Scientist: A tryptophan sits where one of the target's helices gives way to a loop rich in hydrophobic residues. The target is a winged helix-turn-helix domain-containing protein from the Terrabacteria group, and the binder is an 89-residue minibinder.

Target: MLTVGDLTLDPATRAVARGGEPIALRPKEHALLELFMRRPGEVLERAEILDKVWDLHFDGMSNVVDSHVKSLRSKIGKDKIETVWRVGYRLLP

Starting binder: MDKRALRKALNDLENLIKEFQKSKSKKAAKKIKKIVKDITNKYGNEEFEELYDKIEEESEKFDDEDDEYLDFIDYLFKFYKALRKLLKS

The predicted pose of the binder on its target:
Amino acid sequence: MLTVGDLTLDPATRAVARGGEPIALRPKEHALLELFMRRPGEVLERAEILDKVWDLHFDGMSNVVDSHVKSLRSKIGKDKIETVWRVGYRLLP
Amino acid sequence: MDKRALRKALNDLENLIKEFQKSKSKKAAKKIKKIVKDITNKYGNEEFEELYDKIEEESEKFDDEDDEYLDFIDYLFKFYKALRKLLKS
């Protein structure tokens, strides 16, 4: 069970909730959130996110990261994930 | 296996995926579906056929503007990786 602020994620059941309310995520959104919740407050570079979530080492495809972060923000709260300019993203504790 | 033709197909798909991520246009999506179908017909196996079916299915869902393309894109990356794997074999 991972907990960051009011977000909870159970890796065994894949259940995700905010403040106790269940959230339905797409498979890659779930993988993305889990990555953030295992390293809360840490700045994750777009290339590392692409590698860890998509298993891609291809610089030209990292736009998919941005699109999924946008979608994830709309589901968990727009203030939960901070854009770190010229670096990547981090989940705020 | 014609490695030169396979490499060209991979490069063409890559460029179309990049174009689609910028434009989100139905025209770009149509070009992608055509090349994916052609690759599947030429190099087809069960994995390529399954991914092609998923790509077609998802392409019919994205008339919604906000996040409608995410599953389509994710299946395209699976197809792209499968094609790269074939090139390496």

Colleague: The binder faces that site with helices 1 and 4. Every structure and outcome here is computational, so a prediction model, not an assay, decides how each step compares with the working design, the best so far.

Scientist: Take E to R at position 14 with L to A at position 70. The binder's E14 rests against the target's F58 and M61, and its L70 against R26, S67 and H68. Is binding gained or reduced?

Colleague: Reduced, in the prediction, and the binder has no reliable placement. A reversed charge or a shortened side chain could be responsible. The starting design stays.

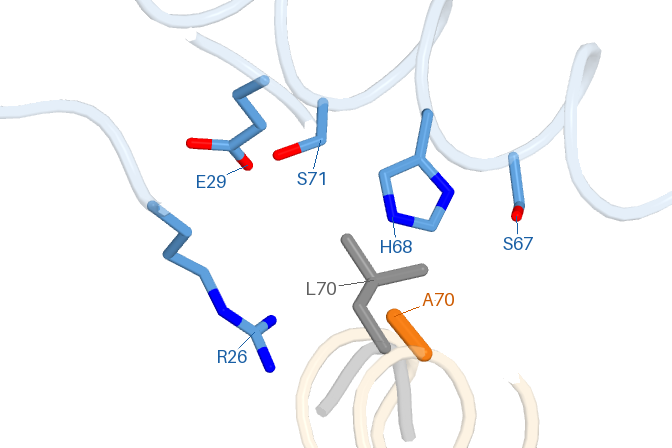
L to A at position 70 near the target's R26, S67 and H68, with the old side chain gray, the new one orange and target residues blue. Here and below, any dashes link polar atoms that lie close in one sampled model; the discussion ignores those that don't recur across predictions.

Scientist: Will E to D at position 14 with L to H at position 70, replacing those same contacting residues, let the binder engage more strongly?

Colleague: No, far less strongly, as modelled, again without a trustworthy pose. Aspartate keeps the charge with less reach, and histidine adds a polar ring, but their effects can't be separated.

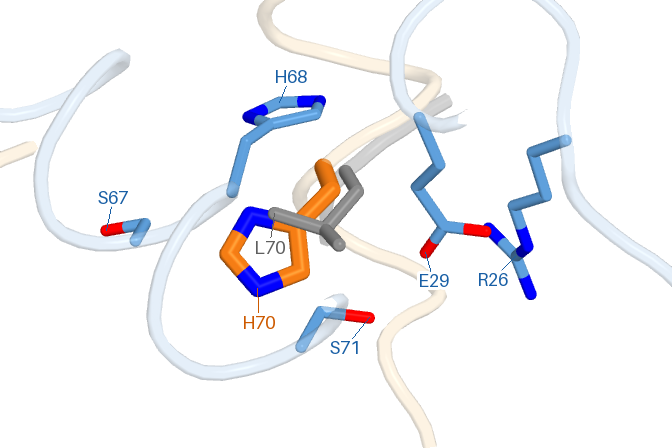
L to H at position 70, with the target's R26, S67 and H68.

Scientist: Now E to D at position 14 comes with D to P at position 74. The binder's D74 touches the target's K28 and hydrogen-bonds to W54 and H68. Would that mature affinity?

Colleague: No, it sharply erodes predicted affinity, and the pose is uncertain. Proline cannot make those side-chain bonds and tends to disrupt helices, though the substitution at 14 may share the blame.

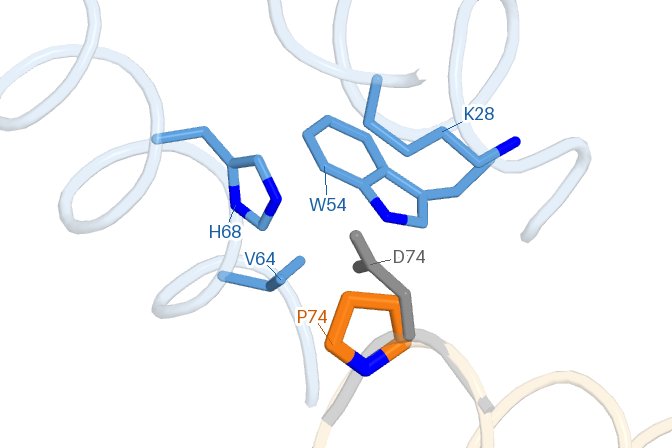
D to P at position 74, laid onto the earlier pose beside the target's K28, W54 and H68.

Scientist: In helix 1, Q21 touches the target's N63 and hydrogen-bonds to the backbone of V64. What's the verdict on Q to S at position 21?

Colleague: Favourable: predicted binding improves, and this becomes the working design. Serine hydrogen-bonds to the target's N63 through both backbone and side chain. The binder's K18 also gains a bond to the target's D59 backbone, so a smaller residue may let the helix settle better against the loop.

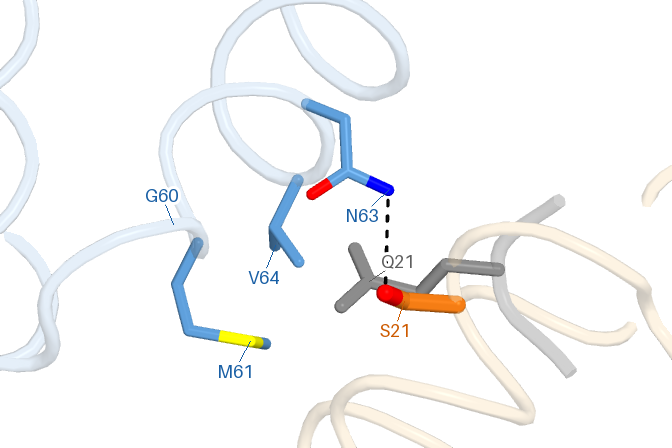
Q to S at position 21, with the target's M61, N63 and V64.

Scientist: Besides that bond, K18 lies against the target's F58 and M61. Does K to R at position 18 leave binding unchanged?

Colleague: Yes, it's predicted to be about the same, so lysine stays. Arginine keeps the D59 bond and the M61 contact, suggesting that either long, basic side chain can serve.

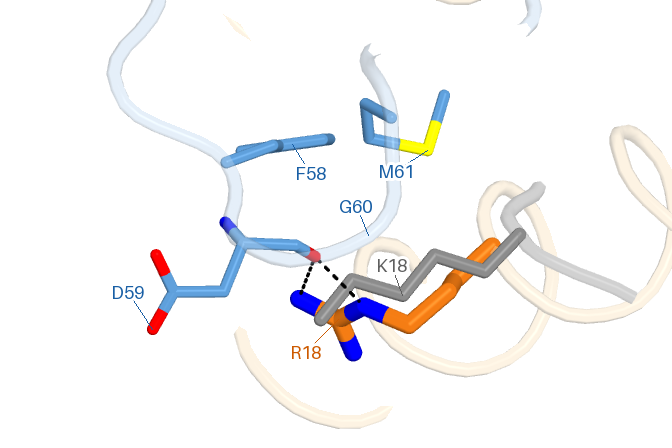
K to R at position 18, with the target's F58, D59 and M61.

Scientist: Consider L to Y at position 70 with F to L at position 77. The binder's L70 now touches the target's S67 and H68, while its F77 nestles among W54, L56, F58, M61 and V64. How does recognition change?

Colleague: Modelled recognition worsens, with no dependable pose, so the pair is dropped. Tyrosine might crowd the target's helix, or leucine might underfill the hydrophobic patch; this step can't say which.

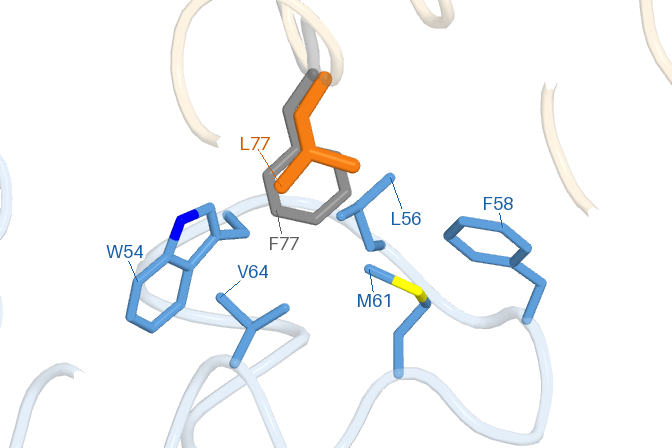
F to L at position 77, with the target's W54, L56, F58, M61 and V64.

Scientist: Is binding gained or reduced with K to F at position 18, where lysine meets the target's F58, D59 and M61?

Colleague: Predicted binding is reduced, and lysine stays. Phenylalanine lies against the target's G60 and M61 but cannot donate a hydrogen bond to the D59 backbone. Lysine and arginine both can, which probably explains the difference.

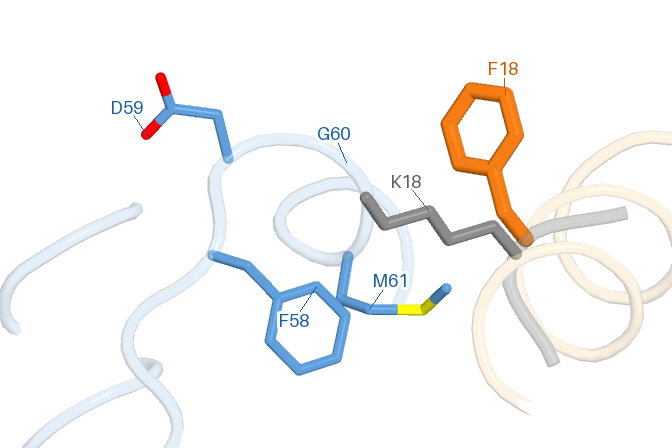
K to F at position 18, with the target's D59, G60 and M61.

Scientist: Will K to R at position 18 with L to N at position 70 strengthen engagement? The lysine meets that same target loop, and the leucine touches S67 and H68.

Colleague: Yes, stronger engagement is predicted, and both join the working design. Arginine keeps the D59 bond, while asparagine retains leucine's contacts and hydrogen-bonds to the side chain and backbone of the target's S67. Since arginine alone was neutral, asparagine probably contributes, alone or in combination.

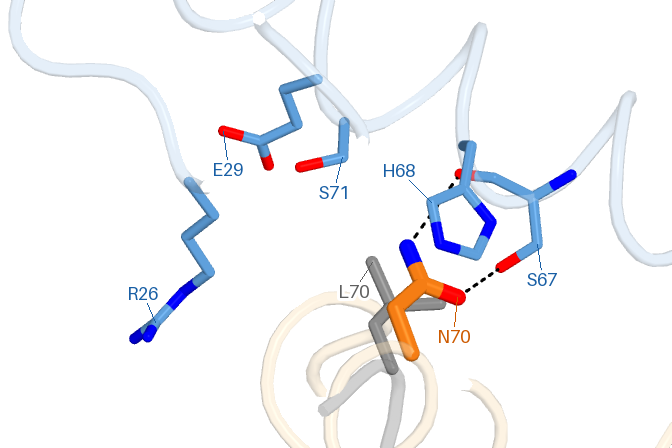
L to N at position 70, with the target's S67 and H68.

Scientist: The binder's K24 sits in a loop with no consistent target contact. Would K to R at position 24 be an affinity-maturing substitution?

Colleague: No, computed affinity stays flat, and it isn't kept. Arginine reaches the target's S67 with a hydrogen bond, but an exposed bond may offer little over bonding to water.

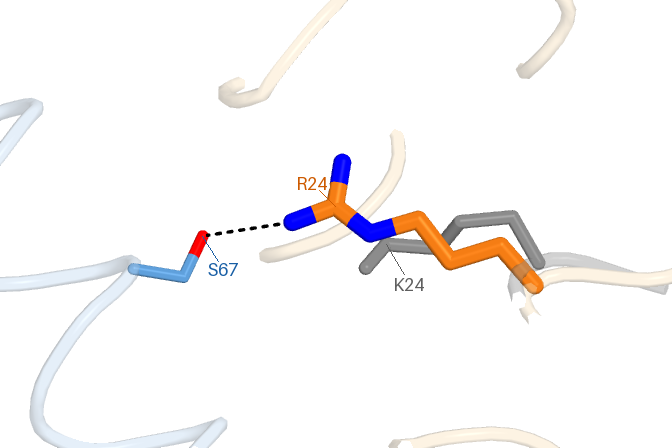
K to R at position 24, with the target's S67.

Scientist: What's the verdict on E to L at position 14 with I to Y at position 73? The binder's E14 touches the target's F58, and its I73 touches V64.

Colleague: Unfavourable, with weaker predicted binding, so neither stays. Both new residues keep those partners, but the binder's K81 loses the target's L56 and approaches the like-charged K28. That shift may matter, though neither substitution is isolated.

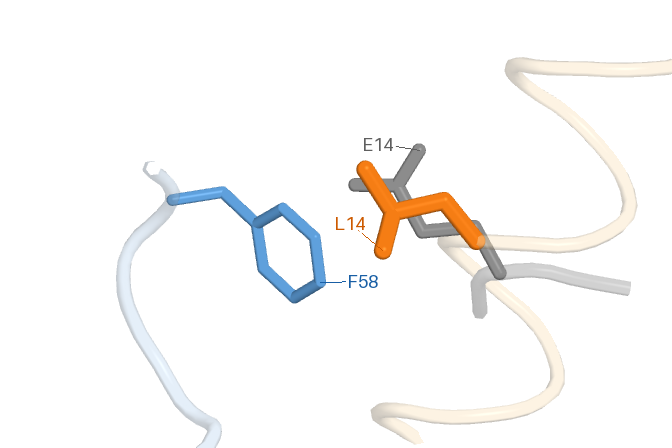
E to L at position 14, with the target's F58.

Scientist: In the working design, K81 hydrogen-bonds to the backbone of the target's W54 and leans on L56. Does K to E at position 81 leave binding unchanged?

Colleague: No, modelled binding goes down, and lysine stays. Glutamate holds no lasting contact. It cannot donate a bond to a backbone carbonyl, and the target's nearby D55 may repel it.

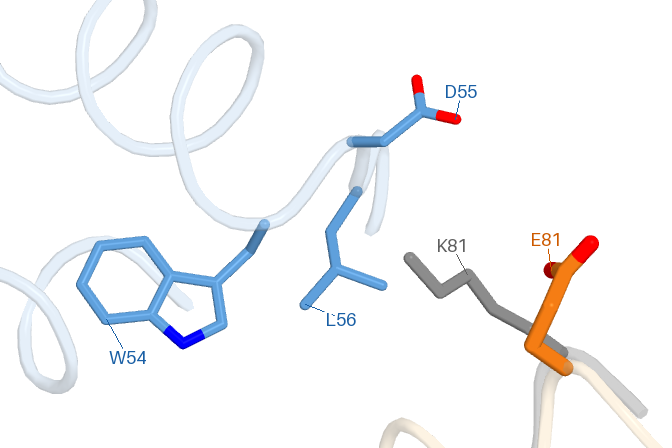
K to E at position 81, with the target's W54, D55 and L56.

Scientist: How does F to L at position 77 alone alter recognition, given phenylalanine's contacts with the target's W54, L56, F58, M61 and V64?

Colleague: Predicted recognition is essentially unchanged, so phenylalanine stays. Leucine loses V64 but keeps the rest, so an aromatic ring seems unnecessary. That casts suspicion on tyrosine in the earlier pair, although the background differs.

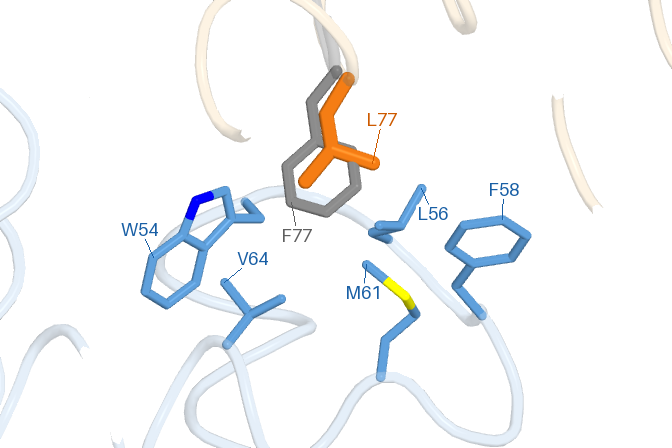
F to L at position 77, with the target's W54, L56, F58, M61 and V64.

Scientist: Is binding gained or reduced with I to V at position 17 and F to H at position 77? The binder's I17 touches the target's M61, part of the patch that holds the phenylalanine.

Colleague: Greatly reduced, by prediction, and no convincing pose emerges. Both are dropped. Valine shortens one hydrophobic contact and histidine brings polarity into the patch; either could be costly.

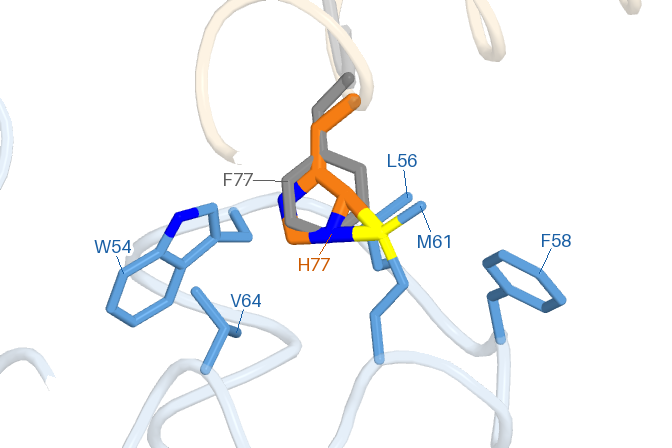
F to H at position 77, with the target's W54, L56, F58, M61 and V64.

Scientist: The binder's D67 only grazes the target's S71. Will D to W at position 67 strengthen engagement?

Colleague: No, weaker engagement is expected, and aspartate stays. Tryptophan finds no stable partner. Aspartate pairs with the target's R26 in the starting design, so its charge may matter, but the immediate contacts explain little.

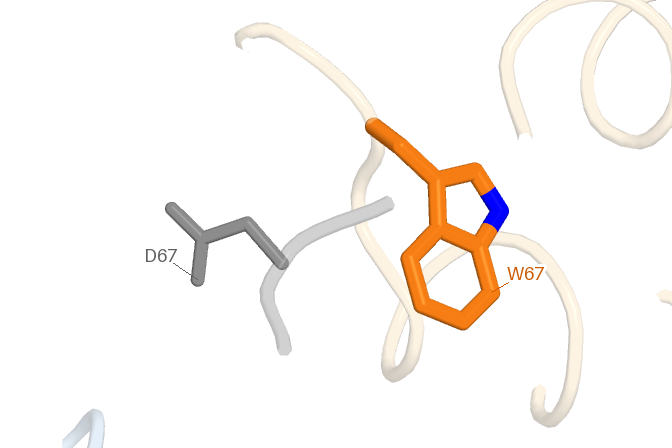
D to W at position 67, with the old binder laid onto the new pose and no target residue close enough to draw.

Scientist: Would E to S at position 65 with F to I at position 77 mature affinity? The binder's E65 is a loop residue without a regular partner, and F77 occupies the hydrophobic patch.

Colleague: Yes, predicted affinity matures, and both are carried forward. Serine has no regular partner either, while isoleucine touches the target's W54, L56, M61 and V64. Elsewhere, the binder's K22, D67 and Y80 gain contacts with the target's G60, R26 and L56, respectively. The binder may seat better, but neither substitution can take sole credit.

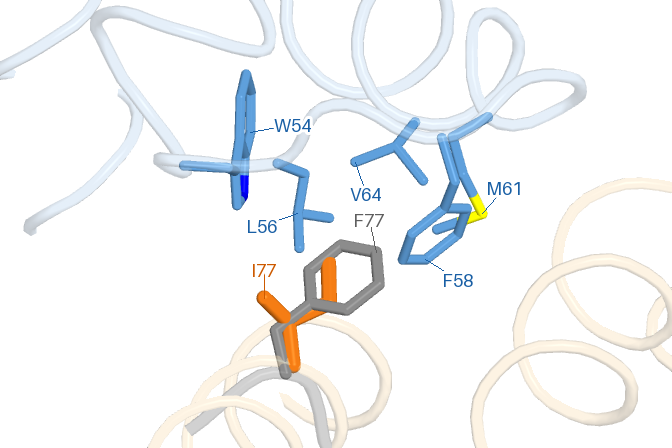
F to I at position 77, with the target's W54, L56, M61 and V64.

Scientist: What's the verdict on N to L at position 70 with Y to H at position 80? The binder's N70 bonds to the target's S67 and touches H68; its Y80 covers L56 and F58.

Colleague: Neutral. Predicted binding is unchanged, and the working design stays. Leucine trades the hydrogen bonds for packing against the target's R26, S67 and H68, while histidine keeps only F58. The effects may offset, but asparagine's bonds don't look indispensable.

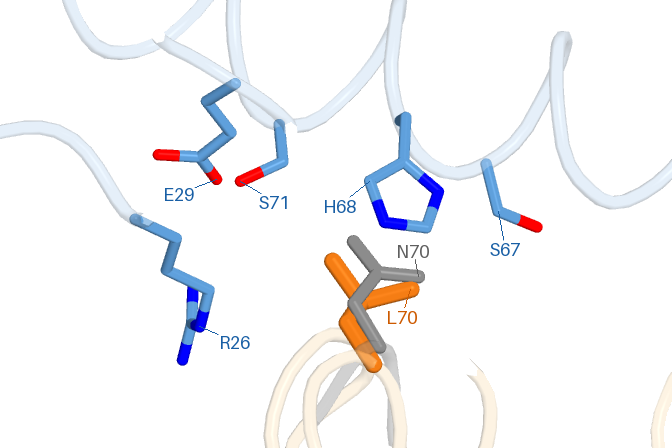
N to L at position 70, with the target's R26, S67 and H68.

Scientist: The binder's K24 still lacks a steady partner. Does K to R at position 24 leave binding unchanged in this background?

Colleague: No, predicted binding goes up, and arginine is kept. It merely brushes the target's S67, while the binder's S21 gains contact with M61 and its Y69 with S67. These small shifts don't clearly explain why a previously neutral substitution helps here.

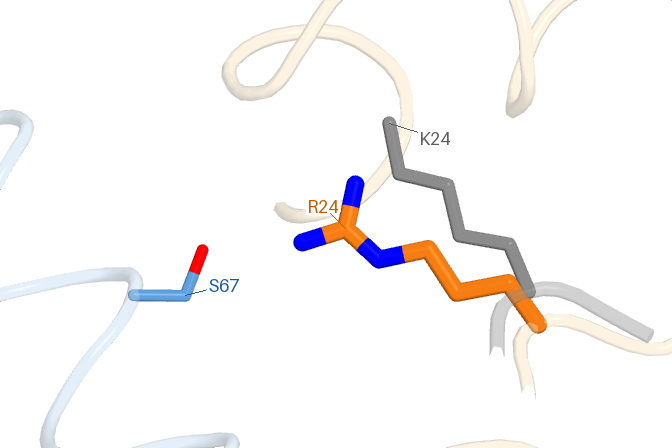
K to R at position 24, with the target's S67.

Scientist: Which design is best overall?

Colleague: That one, with a confidently modelled interface and far better predicted binding than the start. It carries R18, S21, R24, S65, N70 and I77.

Final binder: MDKRALRKALNDLENLIREFSKSRSKKAAKKIKKIVKDITNKYGNEEFEELYDKIEEESEKFDDSDDEYNDFIDYLIKFYKALRKLLKS

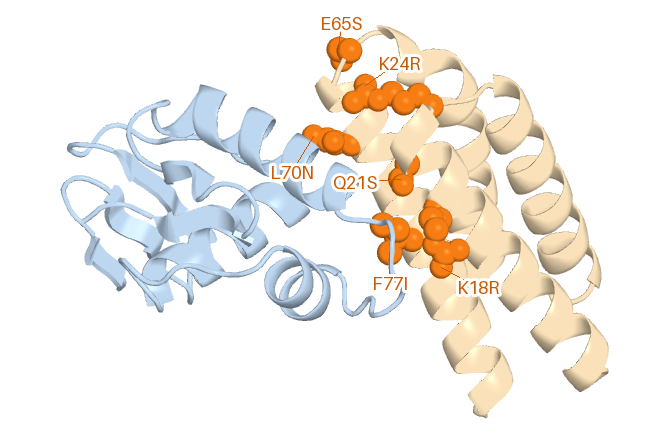
The final complex, with the target pale blue, the binder pale orange and side chains that differ from the start as orange spheres.

Scientist: What does this target want from a binder?

Colleague: The predictions favour a hydrophobic residue at binder position 77, whether isoleucine, leucine or phenylalanine, against the target's W54, L56 and M61, supported by the binder's I17, I73 and Y80. Around that patch they favour polar partners: lysine or arginine at 18 for the target's D59 backbone, a small serine at 21, and lysine at 81 for the W54 backbone. Asparagine suits 70, facing the target's S67, with leucine tolerated, and arginine at 24 helps in some backgrounds. The best design also keeps binder aspartates at 67 and 71 beside the target's R26, and at 74 bonded to W54 and H68.

The predictions disfavour phenylalanine at 18, tryptophan at 67 and glutamate at 81. Replacing the binder's E14, or introducing alanine, histidine or tyrosine at 70, proline at 74 or histidine at 77, also looks risky, though that evidence comes only from paired substitutions.